Side-chain replacements in a minibinder against a Chengkuizengella transcriptional repressor

The binder covers a surface near the amino terminus of a transcriptional repressor from Chengkuizengella: a helix bearing leucines and charged residues, the loop after it, and the start of the next helix. The 65-residue minibinder faces this surface with its helices 2 and 3. All structures and outcomes here are computed rather than measured, and real binding may differ.

Target sequence, possibly one domain of the protein: MSSQLEHALKQLKTSGVRMTPQRHAILSFMLKTHTHPSVDDIFKALGDQFPNMSVATIYNNLKVFLEAGLVRELTFGDGASRFDANVDEHYHAICDDCGKIVDFHSPPLYQIEEIASEKTGFIVKHHRMEVHGTCQQCSEA

Starting binder: SRRRELLRAARRFRRAFERARERDDPEEYDALLEAMVEYFLGNPGDPELADRLFWELFDLYLEAR

The predicted pose of the binder on its target:
């Protein structure tokens, strides 16, 4: 918590972002959650604290955090965007049955970058990847 | 006034960081950072002053670590 908070504050300071009570609440929620919430999930979670906070306000704050590198946007297929404050190098496993997203840590799979560079002539800088399958809960139902 | 409350709180946090530096206690630093965030960023009275004091205290926190 505190090291994630320190990192977040360094990034916000570098980006010149002013902190407001609503922005702090959204950031704190994102740093504490181990889920990948949508805007609607955040709206429901913070509605009691901030009954006048709109979905638009939440989205605008998430955009600030995206631009500051504090969260990333996860888009898979045609589902609603989800957001993740864990920006360390890791990959995602997605359950095609229930939509659960699980983080797993692995060293970056640089072979795919090398192959892409050879096939396209790009100077490849980074990649992202996810795997799809069935989570344990869904496989046991 | 709200301004005076913010200035007094900033002085308290400065002294707390100085005491924590003398003890070299990482858990105390973490607790102070979290308390500072909640106090200054959760305080709507004078948001421009609160924001300025918060970032000044954060610089002090970083220097003390």
């Amino acid at each position: 918590m505190s090291s994630q908070l320190e990192h977040a504050l360094k990034q916000l300071k570098t980006s010149g972002v002013r902190m407001t009570p609503q922005r702090h609440a959204i950031l704190s929620f994102m740093l504490k959650t181990h889920t990948h919430p949508s805007v609607d999930d955040i709206f429901k979670a913070l509605g009691d604290q901030f009954p006048n906070m709109s979905v638009a306000t939440i989205y605008n704050n998430l955009k600030v955090f995206l631009e500051a590198g504090l969260v990333r946007e996860l888009t898979f297929g045609d589902g609603a965007s989800r957001f993740d404050a864990n920006v360390d190098e890791h990959y995602h496993a997605i359950c095609d049955d229930c939509g659960k997203i699980v983080d797993f840590h692995s060293p970056p799979l640089y072979q795919i970058e090398e192959i892409a560079s050879e096939k396209t002539g790009f100077i490849v800088k980074h990649h992202r990847m996810e795997v799809h399958g069935t989570c344990q809960q869904c496989s046991e139902a | 006034s709200r301004r005076r409350e913010l200035l007094r709180a900033a002085r308290r946090f400065r002294r707390a960081f100085e005491r924590a530096r003398e003890r070299d206690d990482p858990e105390e630093y973490d607790a102070l950072l979290e308390a500072m965030v909640e106090y200054f960023l959760g305080n709507p009275g004078d948001p421009e002053l609160a924001d300025r004091l918060f970032w000044e205290l954060f610089d002090l926190y970083l220097e003390a670590r």

Each mutant is made from the best design so far, the incumbent, and compared with it. Target residues are labelled as such, and all others belong to the binder.

Phe54 in helix 3 rests against target Leu9. Could Phe54→Val give the binder a tighter hold?

Prediction: No, a far looser hold is expected, and the starting design stays. No reliable bound arrangement emerges. Valine is probably too short to cover the leucine as the ring does.

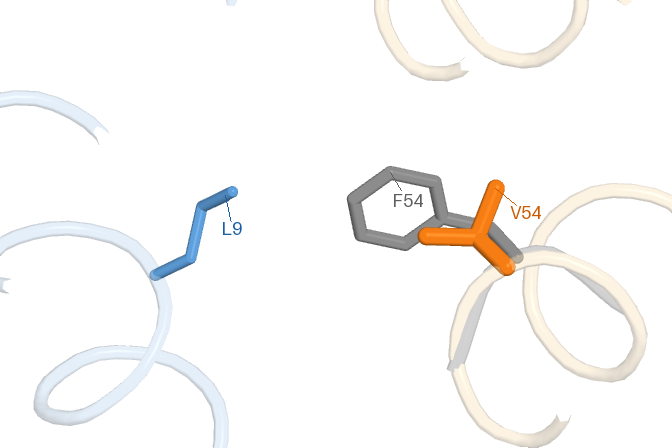
Phe54→Val near target Leu9, with the mutant overlaid on the earlier pose, the old side chain gray, the new one orange and the target blue. In every panel, a dashed line is a polar contact in that particular model; a bond that most other predictions lack is treated as absent in the text.

In helix 2, Tyr39 has no steady target contact, while Leu41 touches target Met19 and His24. Do Tyr39→Phe and Leu41→Phe make this a weaker binder?

Prediction: No, the computed binding is stronger, and this mutant becomes the incumbent. Phe39 stays off the target, and Phe41 keeps both partners. Its broader ring may fit better against the methionine and histidine, though neither replacement is tested alone.

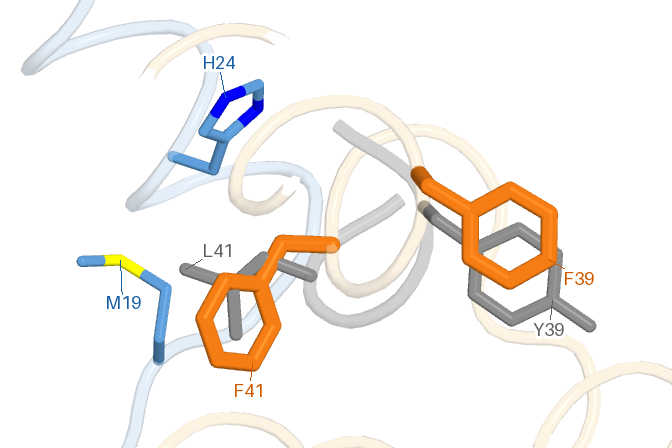
Leu41→Phe and Tyr39→Phe, with target Met19 and His24.

Asp30 touches target Ser2, Leu33 meets target Leu5, Glu6 and Leu9, Phe41 covers target Met19 and His24, and Phe58 lies on target Glu6, Leu9 and Lys10. Are Asp30→Glu, Leu33→Ile, Phe41→Gln and Phe58→Met bad news for binding?

Prediction: Yes, modelled binding suffers greatly, and the incumbent stands. The mutant cannot be placed with confidence. Trading two rings for flexible chains plausibly weakens nonpolar packing, but any of the four replacements could contribute.

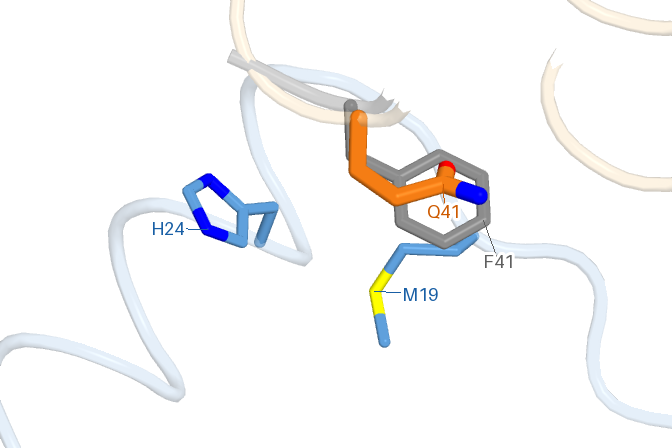
Phe41→Gln near target Met19 and His24, overlaid on the earlier pose.

Val37 in helix 2 touches target Leu9 and His24. Glu22 in helix 1, Pro47 in a loop and Glu48 in helix 3 have no regular target partners. Could Glu22→Arg, Val37→Leu, Pro47→Glu and Glu48→Asp tighten the hold?

Prediction: Yes, a tighter hold is expected, and all four carry forward. Leu37 reaches target Leu5 and His24, Glu47 meets target Pro21, and Asp48 forms a salt bridge with target Arg18. Phe41 adds target Thr20, while Arg22 stays uninvolved. Both the new charge pair and the extra packing may help.

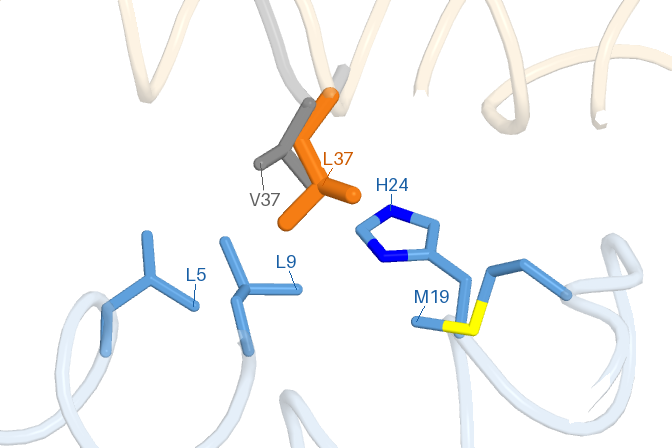
Val37→Leu, with target Leu5, Leu9, Met19 and His24.

Trp55 in helix 3 lies across target Leu9, Leu12 and Lys13. Does Trp55→Lys weaken the binder?

Prediction: Yes, it is computed to be far weaker, with no dependable placement, so Trp55 stays. The likely reason is that lysine removes a broad nonpolar surface from the leucines and brings a positive charge near target Lys13.

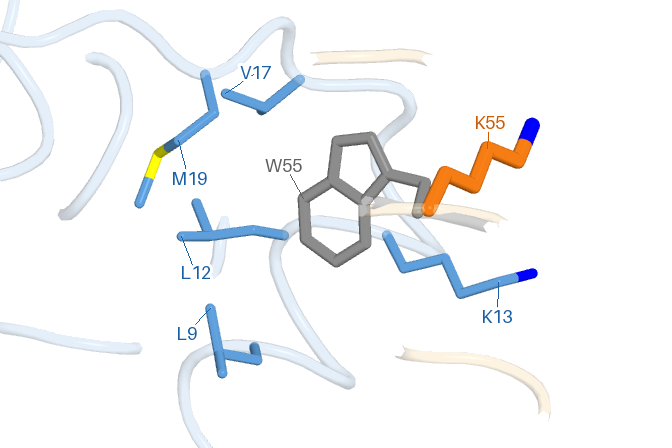
Trp55→Lys near target Leu9, Leu12, Lys13, Val17 and Met19, overlaid on the earlier pose.

Further along helix 3, Phe58 touches target Leu9 and Lys10, and Tyr61 leans on target Glu6 and hydrogen-bonds to it. Are Phe58→Tyr and Tyr61→Trp bad news for binding?

Prediction: Yes, modelled binding suffers, and neither is kept. Tyr58 retains only target Leu9, and Trp61 grazes target Glu6 without the hydrogen bond. Pro44 gains target Pro21, but Asp30, Leu33 and Leu37 lose target Ser2, Glu6 and His24, respectively. The bulkier rings may unsettle the fit of both helices.

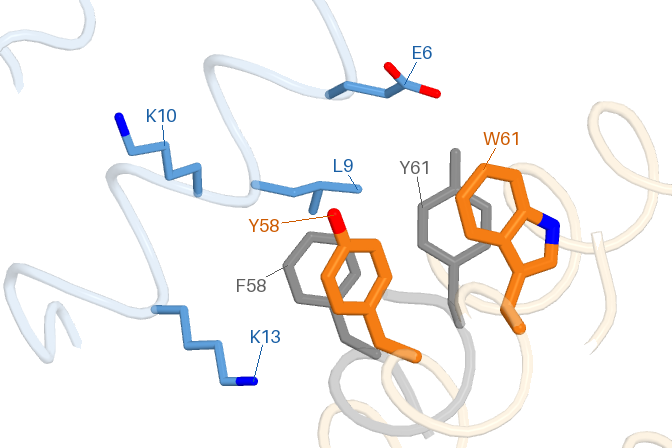
Phe58→Tyr and Tyr61→Trp, with target Glu6, Leu9, Lys10 and Lys13.

Glu38 in helix 2 hydrogen-bonds to target His24. Asp51 in helix 3 touches target Arg18 and hydrogen-bonds to the backbone of target Met19. Could Glu38→Leu and Asp51→Gln give a tighter hold?

Prediction: No, the expected hold stays similar, and the incumbent remains. Leu38 only brushes the histidine, while Gln51 preserves the aspartate's contacts, which suggests that they need no charge. Pro44 takes over target Pro21 from Glu47, and Phe41 loses target Thr20.

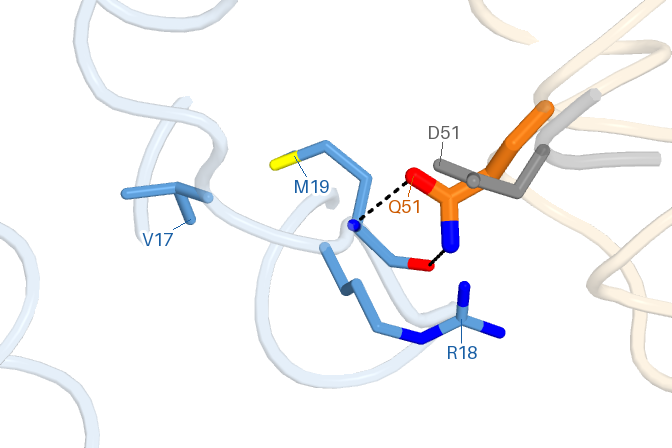
Asp51→Gln, with target Val17, Arg18 and Met19.

Phe54 and Phe58 share target Leu9, and Phe58 also touches target Lys10. Do Phe54→Val and Phe58→Ile make a weaker binder?

Prediction: Yes, computed binding is weaker, and both rings stay. The binder shifts, with Val54 grazing target Met19 and Ile58 meeting target Leu9 and Met19. Helix 2 gives up contacts at target Ser2, Leu5 and Glu6 and makes new ones at target Met19, Pro21 and His24. The smaller side chains seem unable to maintain the original seating.

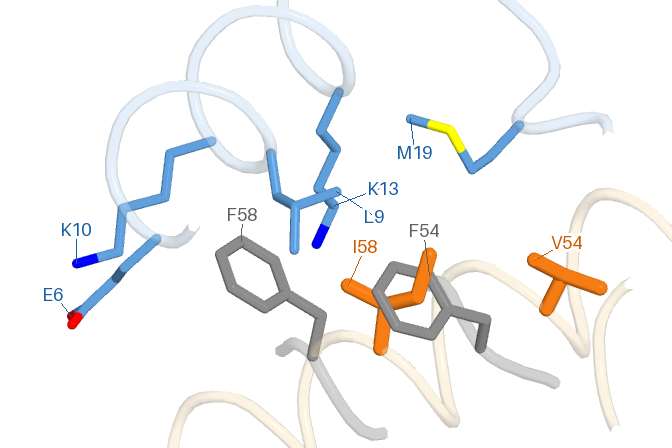
Phe58→Ile and Phe54→Val, with target Glu6, Leu9, Lys10, Lys13 and Met19.

Asp30 meets target Ser2, Phe41 covers target Met19, Thr20 and His24, Glu47 touches target Pro21, and Phe58 rests on target Leu9 and Lys10. Are Asp30→His, Phe41→His, Glu47→Leu and Phe58→Met bad news for binding?

Prediction: Yes, binding is expected to suffer badly, and all four are dropped. No trustworthy complex emerges. Losing the phenylalanines at 41 and 58 is again a plausible cause, although the other replacements cannot be ruled out.

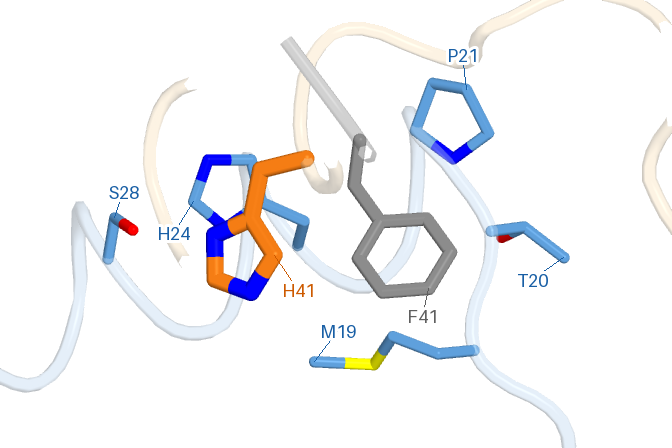
Phe41→His near target Met19, Thr20, Pro21, His24 and Ser28, overlaid on the earlier pose.

Met36 in helix 2 makes no lasting contact with the target. Could Met36→Ile tighten the hold?

Prediction: No, the modelled hold is about the same, and Met36 stays. Ile36 is also off the interface. Leu37 gains target Leu9 and Phe41 gains target Pro21, perhaps offsetting the lost hydrogen bond from Glu38 to target His24.

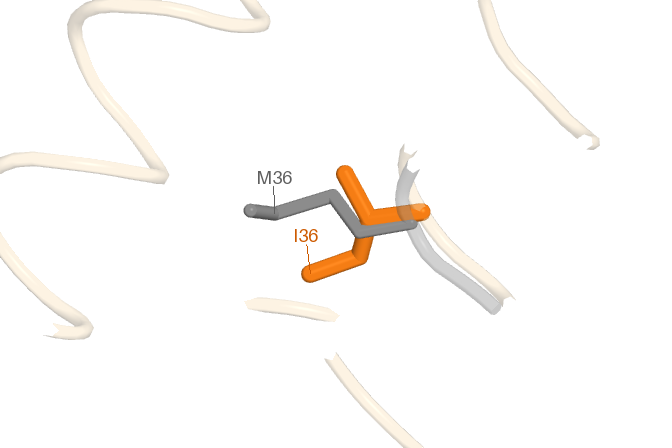
Met36→Ile, with no target residue close enough to draw.

Glu28 and Tyr29, early in helix 2, also lack steady target partners. Do Glu28→Ala and Tyr29→Ala weaken the binder?

Prediction: No, it is computed to be stronger and becomes the incumbent. Neither alanine engages the target. Leu37 gains target Leu9 and Phe41 gains target Pro21, while Leu33 loses target Glu6, Glu38 loses its bond to target His24, and Asp30 nears the like charge of target Glu6. These mixed changes do not explain the gain, though alanine's preference for helices may matter.

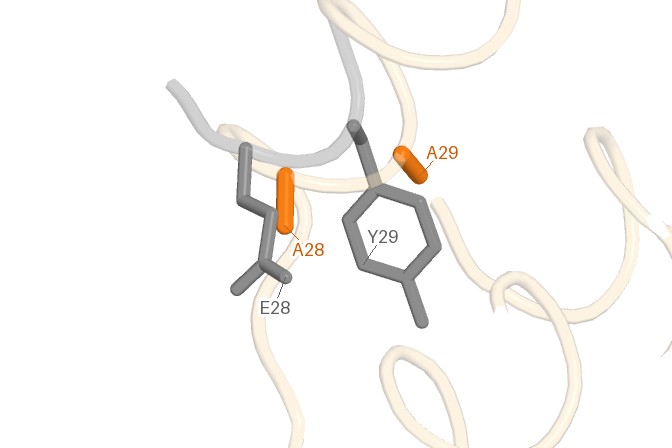
Glu28→Ala and Tyr29→Ala, with no target residue close enough to draw.

Asp30 touches target Ser2 near target Glu6, and Phe41 spans target Met19, Thr20, Pro21 and His24. Asp59 and the terminal Arg65 form salt bridges with target Lys13 and Glu6, respectively. Are Asp30→Tyr, Phe41→Pro, Asp59→Glu and Arg65→Asn bad news for binding?

Prediction: Yes, modelled binding falls sharply, and the incumbent stands. The binder moves, with Tyr30 on target Met1 and Leu5, and both Leu33 and Leu37 off that leucine. Glu59 keeps the salt bridge, but Pro41 and Asn65 lose their partners. Proline removes the aromatic ring and may distort helix 2, though its share of the loss is unknown.

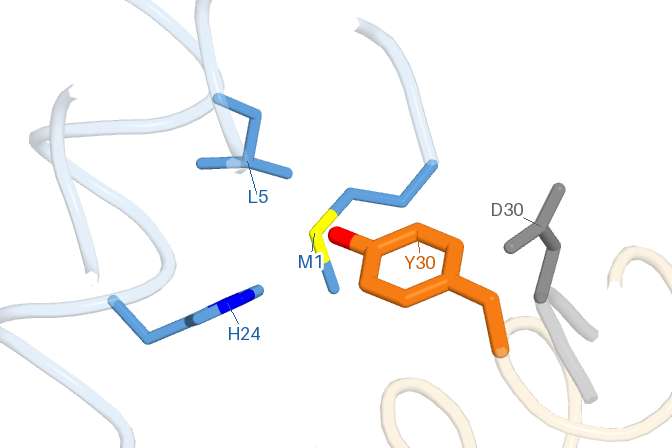
Asp30→Tyr near target Met1, Leu5 and His24, with the old binder overlaid on the new pose.

Phe58 now lies against target Leu9, Lys10 and Lys13, while Arg65 pairs with target Glu6. Could Phe58→Asn and Arg65→Trp give a tighter hold?

Prediction: No, a much looser hold is expected, with no reliable placement, and neither is kept. Small, polar asparagine probably suits the leucine and the lysines' carbon chains poorly, and tryptophan cannot form a salt bridge. Either could be responsible.

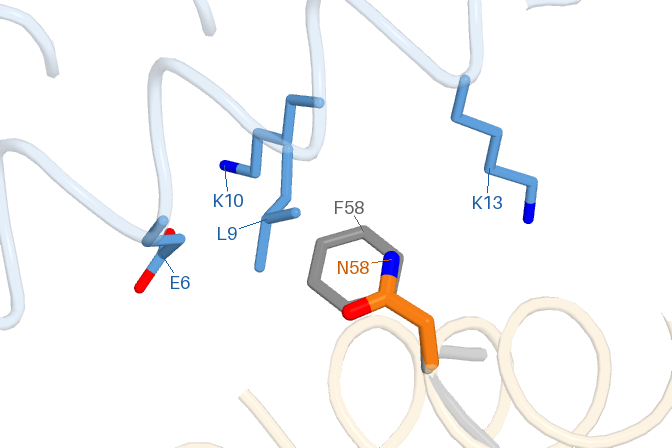
Phe58→Asn near target Glu6, Leu9, Lys10 and Lys13, overlaid on the earlier pose.

Met36 still has no steady target contact in the incumbent carrying Ala28 and Ala29. Does Met36→Ile weaken this binder?

Prediction: Yes, this time computed binding is weaker, and Met36 stays. Ile36 remains off the target, while Asp30 draws away from target Ser2 and Glu6. The contacts offer no clear cause, and the earlier neutral result suggests that the effect depends on the surrounding sequence.

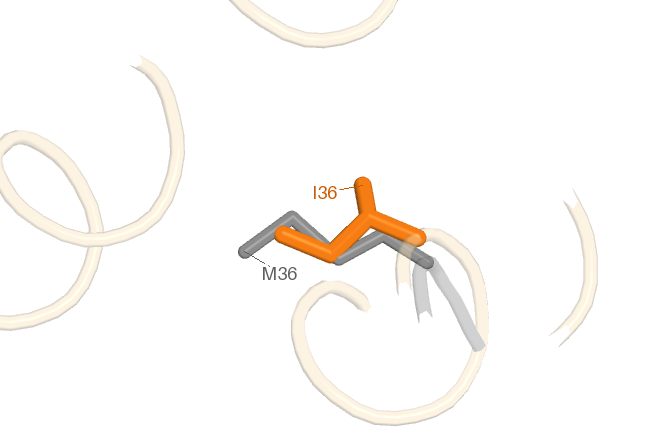
Met36→Ile, with no target residue near enough to show.

Leu37 sits among target Leu5, Leu9 and His24. Is Leu37→Ile bad news for binding?

Prediction: Yes, binding is expected to suffer greatly, so Leu37 remains. Ile37 keeps target Leu5 and His24 but misses target Leu9, while Asp30 leaves target Ser2 and Leu33 leaves target Leu5. Since the two side chains are the same size, isoleucine's branch close to the backbone probably disturbs how helix 2 sits.

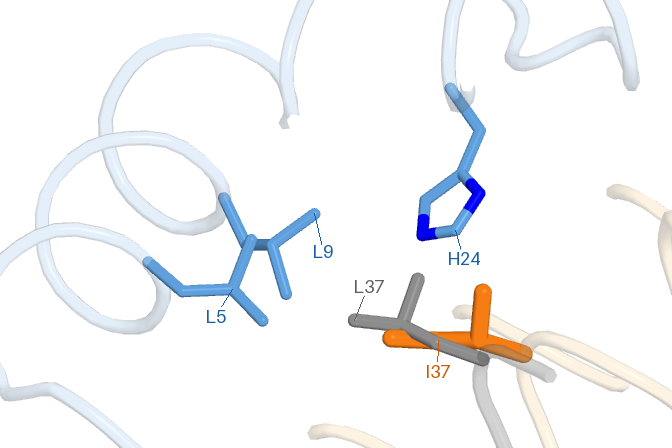
Leu37→Ile, with target Leu5, Leu9 and His24.

Glu47, in the loop between helices 2 and 3, touches target Pro21. Could Glu47→Asp tighten the hold?

Prediction: Yes, the modelled hold is tighter, and the replacement is kept. Asp47 only skims target Arg18, but neighbouring Asp46 now forms a salt bridge with that arginine and touches target Thr20. The shorter side chain may let the loop settle more favorably, even as Leu37 loses target Leu9.

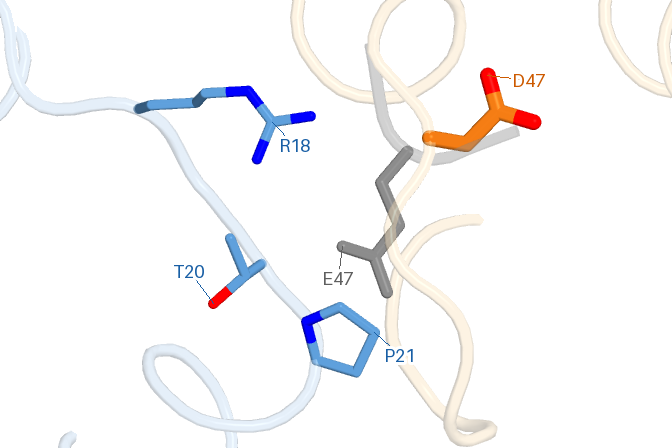
Glu47→Asp, with target Arg18, Thr20 and Pro21.

This last mutant is the best overall, with a confidently modelled interface and far better predicted binding than the starting design. Its net replacements are Glu22→Arg, Glu28→Ala, Tyr29→Ala, Val37→Leu, Tyr39→Phe, Leu41→Phe, Pro47→Asp and Glu48→Asp.

Final binder: SRRRELLRAARRFRRAFERARRRDDPEAADALLEAMLEFFFGNPGDDDLADRLFWELFDLYLEAR

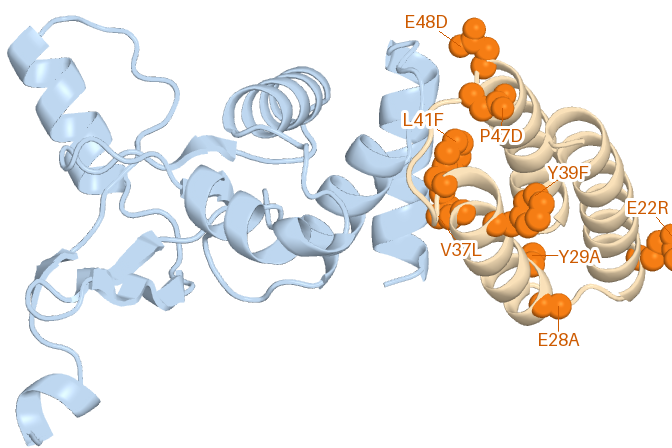
The final complex, with the target pale blue, the binder pale orange and side chains that differ from the start as orange spheres.

Against this target, the predictions favor a nonpolar centre edged with complementary charges. On helix 3, they favor aromatic Phe54, Trp55 and Phe58 around target Leu9, with the most direct evidence for the first two. On helix 2, they favor Leu33 and Leu37 against target Leu5, and Phe41 over target Met19, Thr20, Pro21 and His24. At the edges, the favored design has aspartates at 46 to 48 near target Arg18, a side chain at 51 that hydrogen-bonds to the backbone of target Met19, Asp59 opposite target Lys13, and Tyr61 and Arg65 at target Glu6. Away from the interface, alanines at 28 and 29 are favored as a pair. The predictions argue against isoleucine at 37, against valine at 54 or lysine at 55, and against combinations that give up the phenylalanine at 41 or 58.